The target is a GRAM domain-containing protein from Aliicoccus persicus, possibly a single domain of it.

Target sequence: MDLTQYGKPLHRGSANVWKRGEPVRGKLYLLEQALIHQQEGHHLRSDTFIIELKDVESVSFKNFLGFIPNGLLIKTMDGEAHSLVVNRRKNWKEKIDTQRQTLKQL

Starting nanobody, numbered sequentially rather than by an antibody scheme: QVQLVESGGGLVQAGDSLRLSCAASGRTSSVIKLGWFRQAPGKERERVASILTKFGSTDYADSVKGRFTISRDNAKRTLYLQMNTLKPEDTAVYYCAALTRDTTIYWGQGTQVTVSS

Here is the predicted structure of the unmutated complex.
């Protein structure tokens, strides 16, 4: 997907976002300044979920419900937590944290 | 590849307002974050305010919150700093800065702001 108003994606992949106890399938996009999850579905309105990287407090690994692997927990400075399931979660954390550090340079 | 030129500095009295401008030219499409910094004599340069180019999210030093406002005019490629309720401790050379996606930081030459009591 081309998210031109937000810049060119640096990384993308399939991701579930955990909402109200249920996984929501979609694609996760790492942009220069944000993470965006776009819900999968051709006949439904796309539900876009945006986390600005400046607001991210931490990115950590978590196996949800004790048995769901590849969990990524993103905490934001407002106290919210976003639970994702991604492929190669170490790679995602490294890329996210790299962009967070880049934005802190100024 | 990015040039920044500050303007709008000057001598004002405490309580006055002043608006700084920073004109950007060159490869400005690569800029991901812009900011205002200041350096008073004998002190280290400090961040005053910053703004992200895509989302417009802003951040301010505690000492200027509620008094200073950073903003942009994308059509004019110009960054602004509106400084209200100026205090003598705001006296400094003010610098515009731009962070590009390749992590290079570009600086302007600075504009002097002097606030007399």

Every structure and every effect on binding described here comes from computation, not experiment.

Trial 1 makes the replacement R101K in CDR3, where Arg101 lies against target Glu32 and forms a salt bridge with it. Probably, R101K leaves the binder binding less tightly in the model. Lys101 still touches Glu32 but makes no salt bridge, suggesting that positive charge alone does not secure a polar contact here.

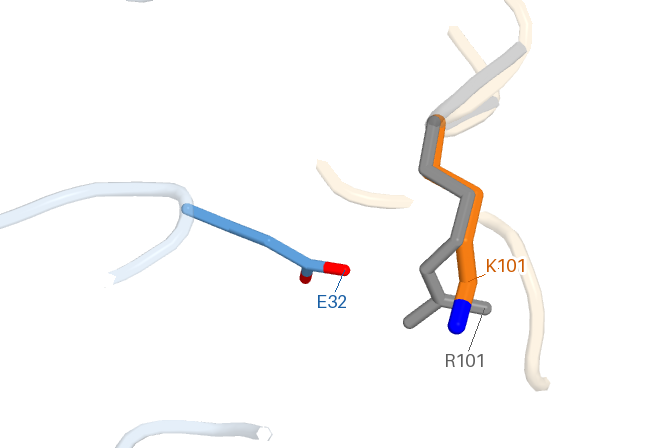
R101K beside target Glu32, with the old side chain gray, the new one orange and target residues blue. Dashes in these pictures mark polar contacts in a single prediction; the discussion ignores those that don't recur across predictions.

Trial 2 makes T53H in CDR2, where Thr53 hydrogen-bonds to target Gln33. Once T53H is introduced, the predicted interaction weakens greatly. The variant cannot be placed reliably on the target. A bulky ring may be unable to reproduce the bond made by the small threonine.

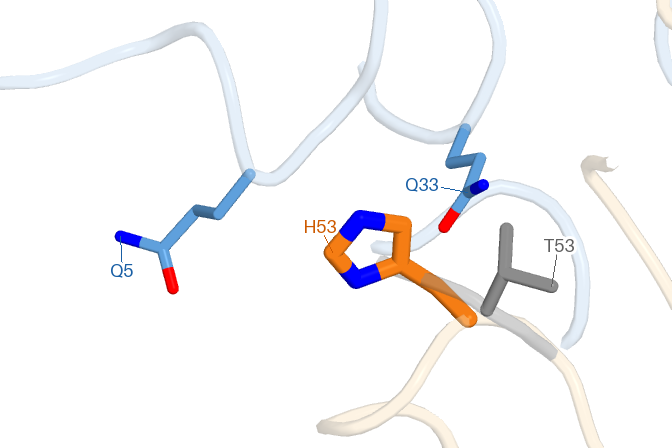
T53H with target Gln5 and Gln33.

Trial 3 makes G35R in CDR1, where Gly35 only grazes target Leu106. The predicted verdict on G35R is that it seems to hurt binding badly. No dependable complex emerges. A long, charged side chain probably crowds the space around Leu106, the last residue of the target chain.

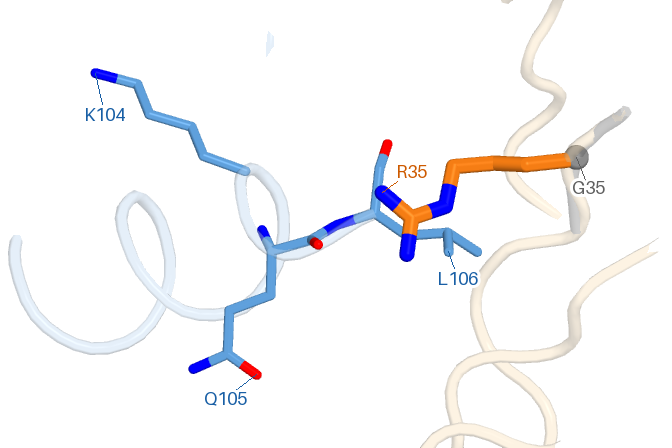
G35R laid onto the parent's pose, with target Lys104, Gln105 and Leu106.

Trial 4 makes K33M in CDR1. Binder Lys33 rests against target Leu106 and hydrogen-bonds to the backbone of target Leu103 and Leu106. Following K33M, the binder is predicted to bind much more weakly. Its placement becomes uncertain. Methionine has a similar length but lacks the amino group, which likely anchors the end of the target's terminal helix.

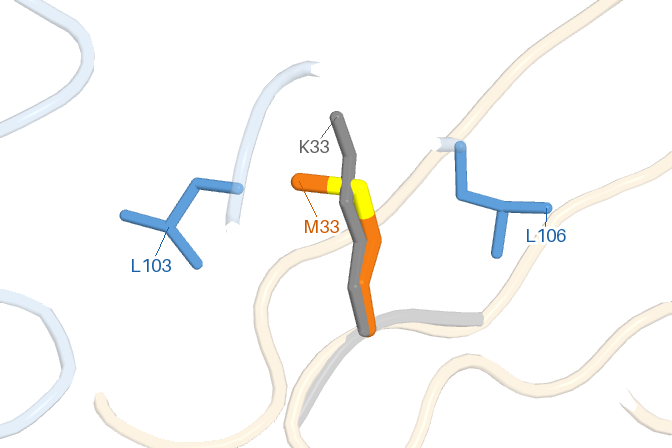
K33M laid onto the parent's pose, with target Leu103 and Leu106.

Trial 5 combines T53H, F55V and A98V. In CDR2, Thr53 bonds to target Gln33, and Phe55 covers target Tyr6, Gln33, Ala34, Ile50 and Glu52. Ala98 in CDR3 just brushes target Leu106. Following these replacements, the binder is expected to bind less tightly. The model settles on no clear arrangement. T53H is already unfavorable alone, so the effects of the valines cannot be separated out.

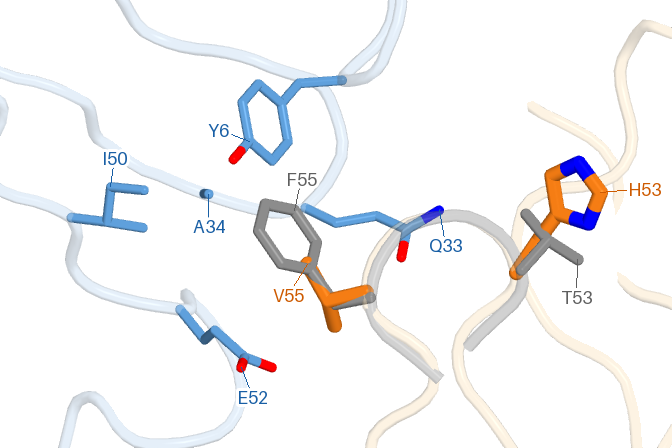
F55V and T53H laid onto the parent's pose, with target Tyr6, Gln33, Ala34, Ile50 and Glu52.

Trial 6 makes L52W in CDR2, where Leu52 lies against target Gln33 and Lys54. Probably, L52W leaves the binder with a looser predicted hold on the target. The new contacts cannot be read with confidence, but the fused rings of tryptophan may be too wide for this space.

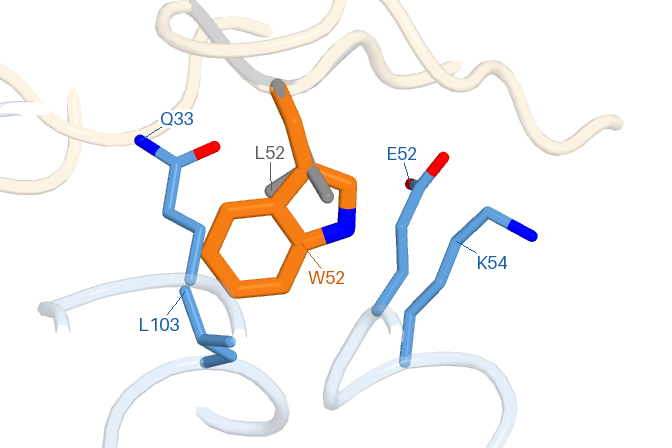
L52W laid onto the parent's pose, with target Gln33, Glu52, Lys54 and Leu103.

Trial 7 makes K33R, at the CDR1 lysine that bonds to the backbone of target Leu103 and Leu106. Once K33R is introduced, the computed interaction weakens sharply. There is no trustworthy pose. Arginine keeps the charge, so with the methionine result this suggests a need for the particular reach and compact charged tip of lysine.

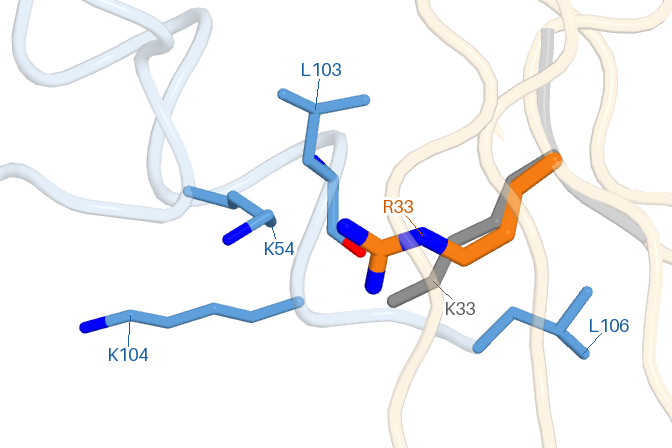
K33R laid onto the parent's pose, with target Lys54, Leu103, Lys104 and Leu106.

Trial 8 makes L99I in CDR3, where Leu99 sits against target Leu106. In the prediction, L99I seems to hurt binding severely. The binder loses its well-defined placement. Isoleucine is equally large and hydrophobic but branches nearer the backbone, so shape probably matters here.

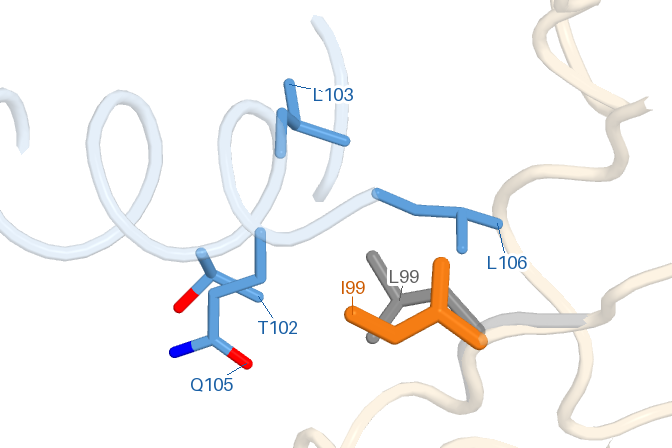
L99I laid onto the parent's pose, with target Thr102, Leu103, Gln105 and Leu106.

Trial 9 makes R101S, removing the CDR3 arginine that pairs with target Glu32. Following R101S, the binder is predicted to bind about as strongly as before. Ser101 hydrogen-bonds to Glu32, which may make up for the lost salt bridge. The starting design remains the parent sequence.

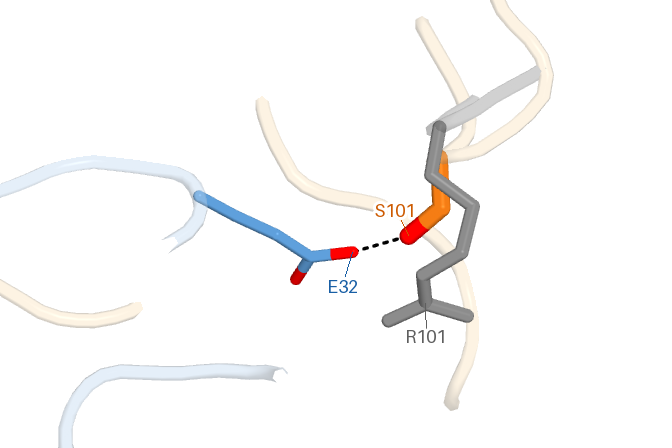
R101S with target Glu32.

Trial 10 makes L52Y, at the CDR2 leucine touching target Gln33 and Lys54. Following L52Y, the binder is expected to bind more tightly. Tyr52 keeps these contacts and also reaches target Leu103, as binder Leu99 now does too. A single aromatic ring seems to span the gap to the terminal helix without the width of tryptophan. This variant becomes the parent sequence.

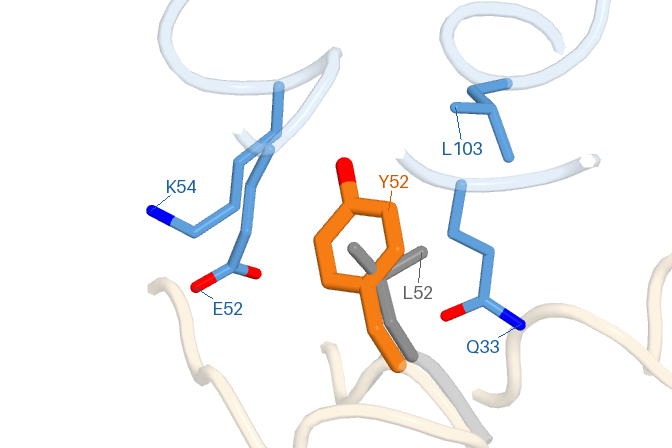
L52Y with target Gln33, Glu52, Lys54 and Leu103.

Trial 11 combines L34G, F55V and L99M. Leu34 in CDR1 grazes target Leu106, Phe55 covers the target patch around Tyr6 and Ile50, and Leu99 touches target Thr102, Leu103 and Leu106. Probably, the combination leaves the binder binding far less tightly in the model. The pose shifts: Met99 meets target Phe67, Ile68 and Pro69, Gly34 brushes Phe67, and Val55 has no lasting contact. Lost hydrophobic packing may release the original site, though no single replacement can be blamed.

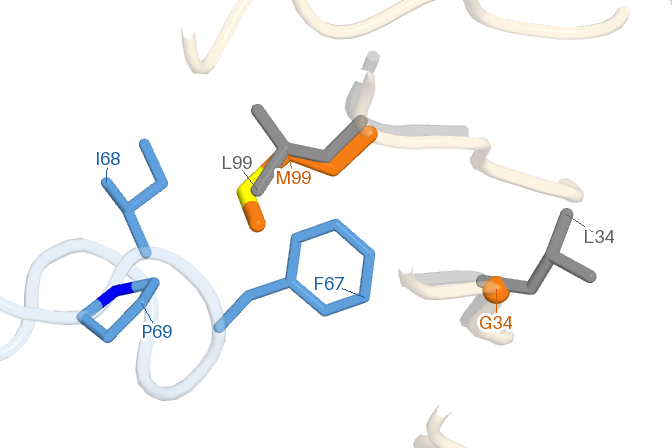
L99M and L34G, with the old binder laid onto the new pose beside target Phe67, Ile68 and Pro69.

Trial 12 makes Y52D, where Tyr52 touches target Gln33, Lys54 and Leu103. Once Y52D is introduced, the predicted interaction weakens greatly. No convincing complex forms. Although target Lys54 offers an opposite charge, a short carboxylate probably cannot replace the nonpolar surface of leucine or tyrosine.

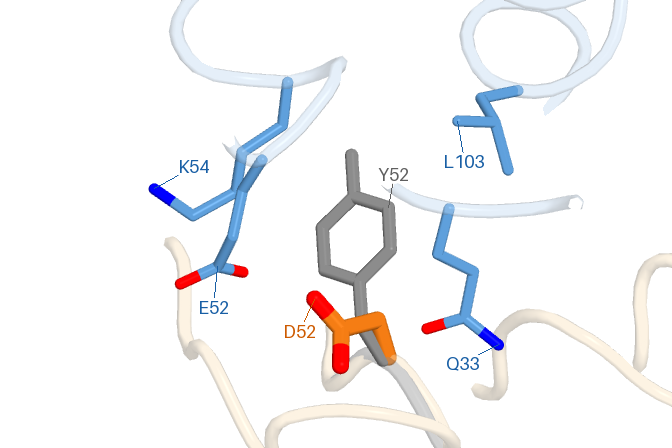
Y52D laid onto the parent's pose, with target Gln33, Glu52, Lys54 and Leu103.

Trial 13 makes R101S in the parent sequence carrying Tyr52, where Arg101 still forms its salt bridge with target Glu32. By the calculation, R101S seems to help binding. Ser101 again hydrogen-bonds to Glu32, and a short side chain may pay less for being held still. The contacts do not explain why the result differs from trial 9. R101S joins the parent sequence.

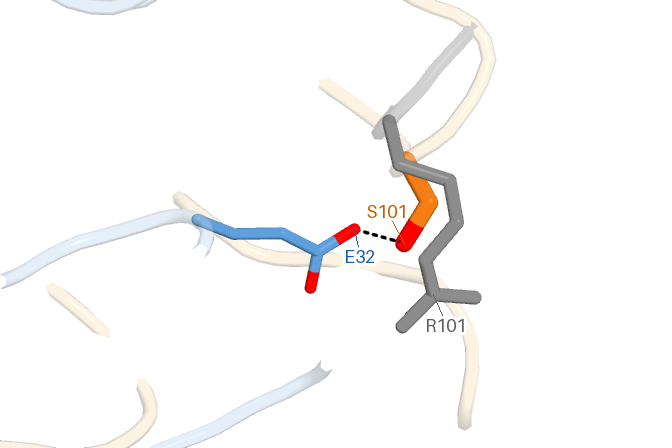
R101S with target Glu32.

Trial 14 makes D59Y in CDR2, where Asp59 forms a salt bridge with target Lys54. Following D59Y, the binder is predicted to bind more weakly. Tyr59 finds no steady partner on the target, so the charge pair is apparently lost with nothing in return.

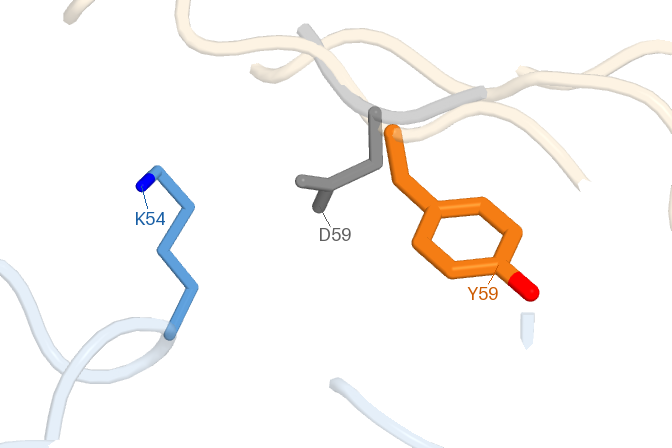
D59Y with target Lys54.

Trial 15 combines I32M, K54H and T100A. Ile32 in CDR1 touches target Glu32, Gln33 and Leu103, and binder Lys54 in CDR2 touches target Tyr6, Gly7 and Gln33. Each makes a backbone hydrogen bond with Gln33, while Thr100 in CDR3 has no regular contact. Following these replacements, the binder is expected to bind less tightly. Met32 keeps its bond but stops packing against Gln33, His54 keeps its packing but loses the bond, and Ala100 stays out of contact. The salt bridge from binder Asp59 to target Lys54 also disappears. These losses may explain the decline, but cannot be assigned to one replacement.

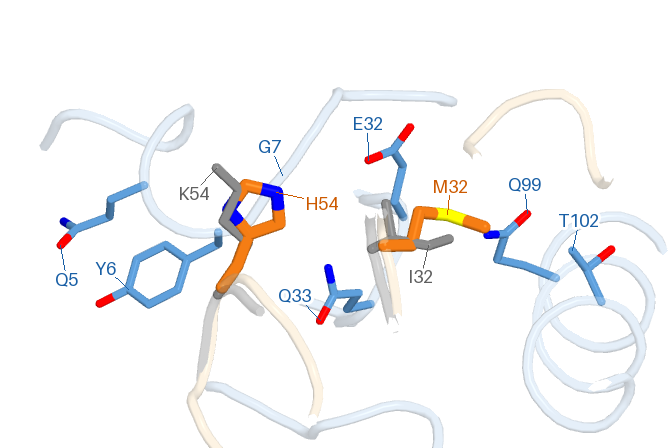
K54H and I32M with target Gln5, Tyr6, Gly7, Glu32, Gln33, Gln99 and Thr102.

Trial 16 combines S29D, I32M and S50N. Ser29 in CDR1 and Ser50 in CDR2 have no consistent target contact, while Ile32 touches target Glu32, Gln33 and Leu103 and makes its backbone bond with Gln33. Probably, the combination leaves the binder with a tighter predicted grip. Met32 keeps all these contacts, and Asp29 and Asn50 gain none. Binder framework Trp107 now meets target Leu106, while binder Tyr52 loses target Gln33 and binder Leu99 loses target Thr102. A subtle reseating may be responsible, but the contacts single out no replacement. All three enter the parent sequence.

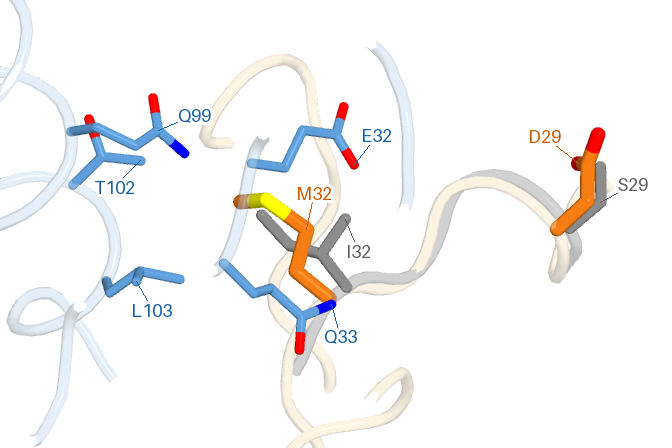
I32M and S29D with target Glu32, Gln33, Gln99, Thr102 and Leu103.

Trial 17 makes T103Q in CDR3, where Thr103 lies against target Thr102. Once T103Q is introduced, the predicted interaction persists essentially unaltered. Binder Gln103 keeps that contact and hydrogen-bonds to target Gln105, and binder Thr53 gains a backbone bond with target Gln33. The new bonds may merely replace bonds to water. The parent sequence keeps Thr103.

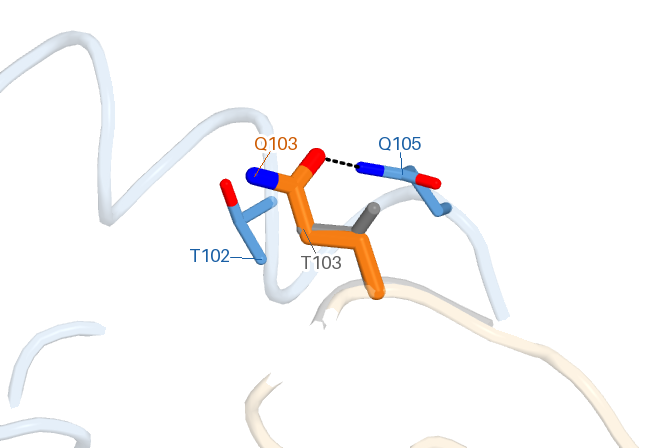
T103Q with target Thr102 and Gln105.

Trial 18 combines L34Q, T53E and D59Y. Leu34 grazes target Leu106, Thr53 bonds to target Gln33, and Asp59 pairs with target Lys54. As modelled, the combination seems to hurt binding. Gln34 still only grazes Leu106, Glu53 scarcely reaches Gln33, and Tyr59 is out of contact. Binder Lys54 loses its backbone bond with Gln33, while binder Arg47 gains a bond to the backbone of Leu106. The polar losses probably outweigh that gain, though only D59Y is known to lower the prediction alone.

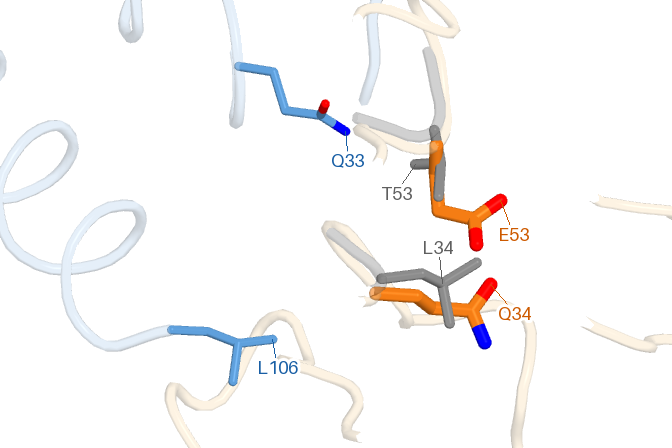
T53E and L34Q with target Gln33 and Leu106.

The best design overall comes from trial 16 and carries S29D, I32M, S50N, L52Y and R101S. It is predicted to bind far better than the starting nanobody, with a confidently modelled interface.

Final sequence: QVQLVESGGGLVQAGDSLRLSCAASGRTDSVMKLGWFRQAPGKERERVANIYTKFGSTDYADSVKGRFTISRDNAKRTLYLQMNTLKPEDTAVYYCAALTSDTTIYWGQGTQVTVSS

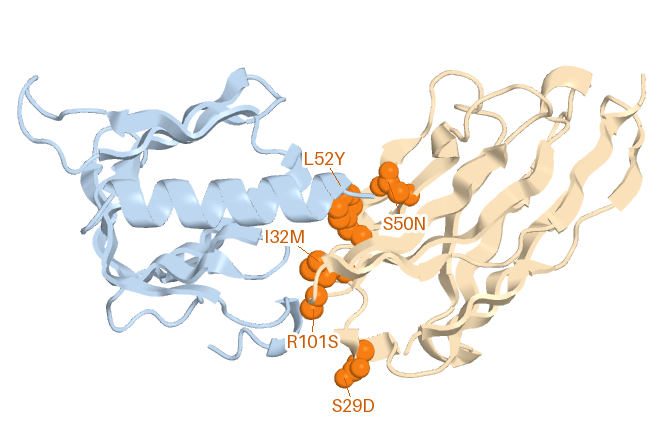
The whole final complex, with the target pale blue, the binder pale orange and side chains that differ from the start as orange spheres.

The predictions favor a binder that holds both the end of the target's terminal helix and the surface around target Gln33. At the helix end, they favor lysine at binder position 33 to bond to the target backbone, and leucine at 99 against target Leu103 and Leu106. Binder Phe37, Ala97, Ile105 and Trp107 complete the nonpolar surroundings of Leu106, and Gly35 likely leaves it room. Tyrosine at binder position 52 links target Leu103 with target Lys54.

Around target Gln33, the favored designs keep hydrogen bonds from binder Thr53 and backbone bonds involving binder Met32 and Lys54. Binder Phe55 covers the patch of target Tyr6, Ala34 and Ile50, although it is never changed alone. The acidic target residues Glu32 and Glu52 are met by the small hydroxyls of binder Ser101 and Ser57, respectively, and target Lys54 by the carboxylate of binder Asp59.

The predictions argue against bulk at binder positions 35 and 53, tryptophan or aspartate at 52, and tyrosine at 59. They also disfavor several conservative-looking replacements: arginine or methionine at 33, isoleucine at 99 and lysine at 101. Shape and reach appear to matter here as much as charge or hydrophobicity.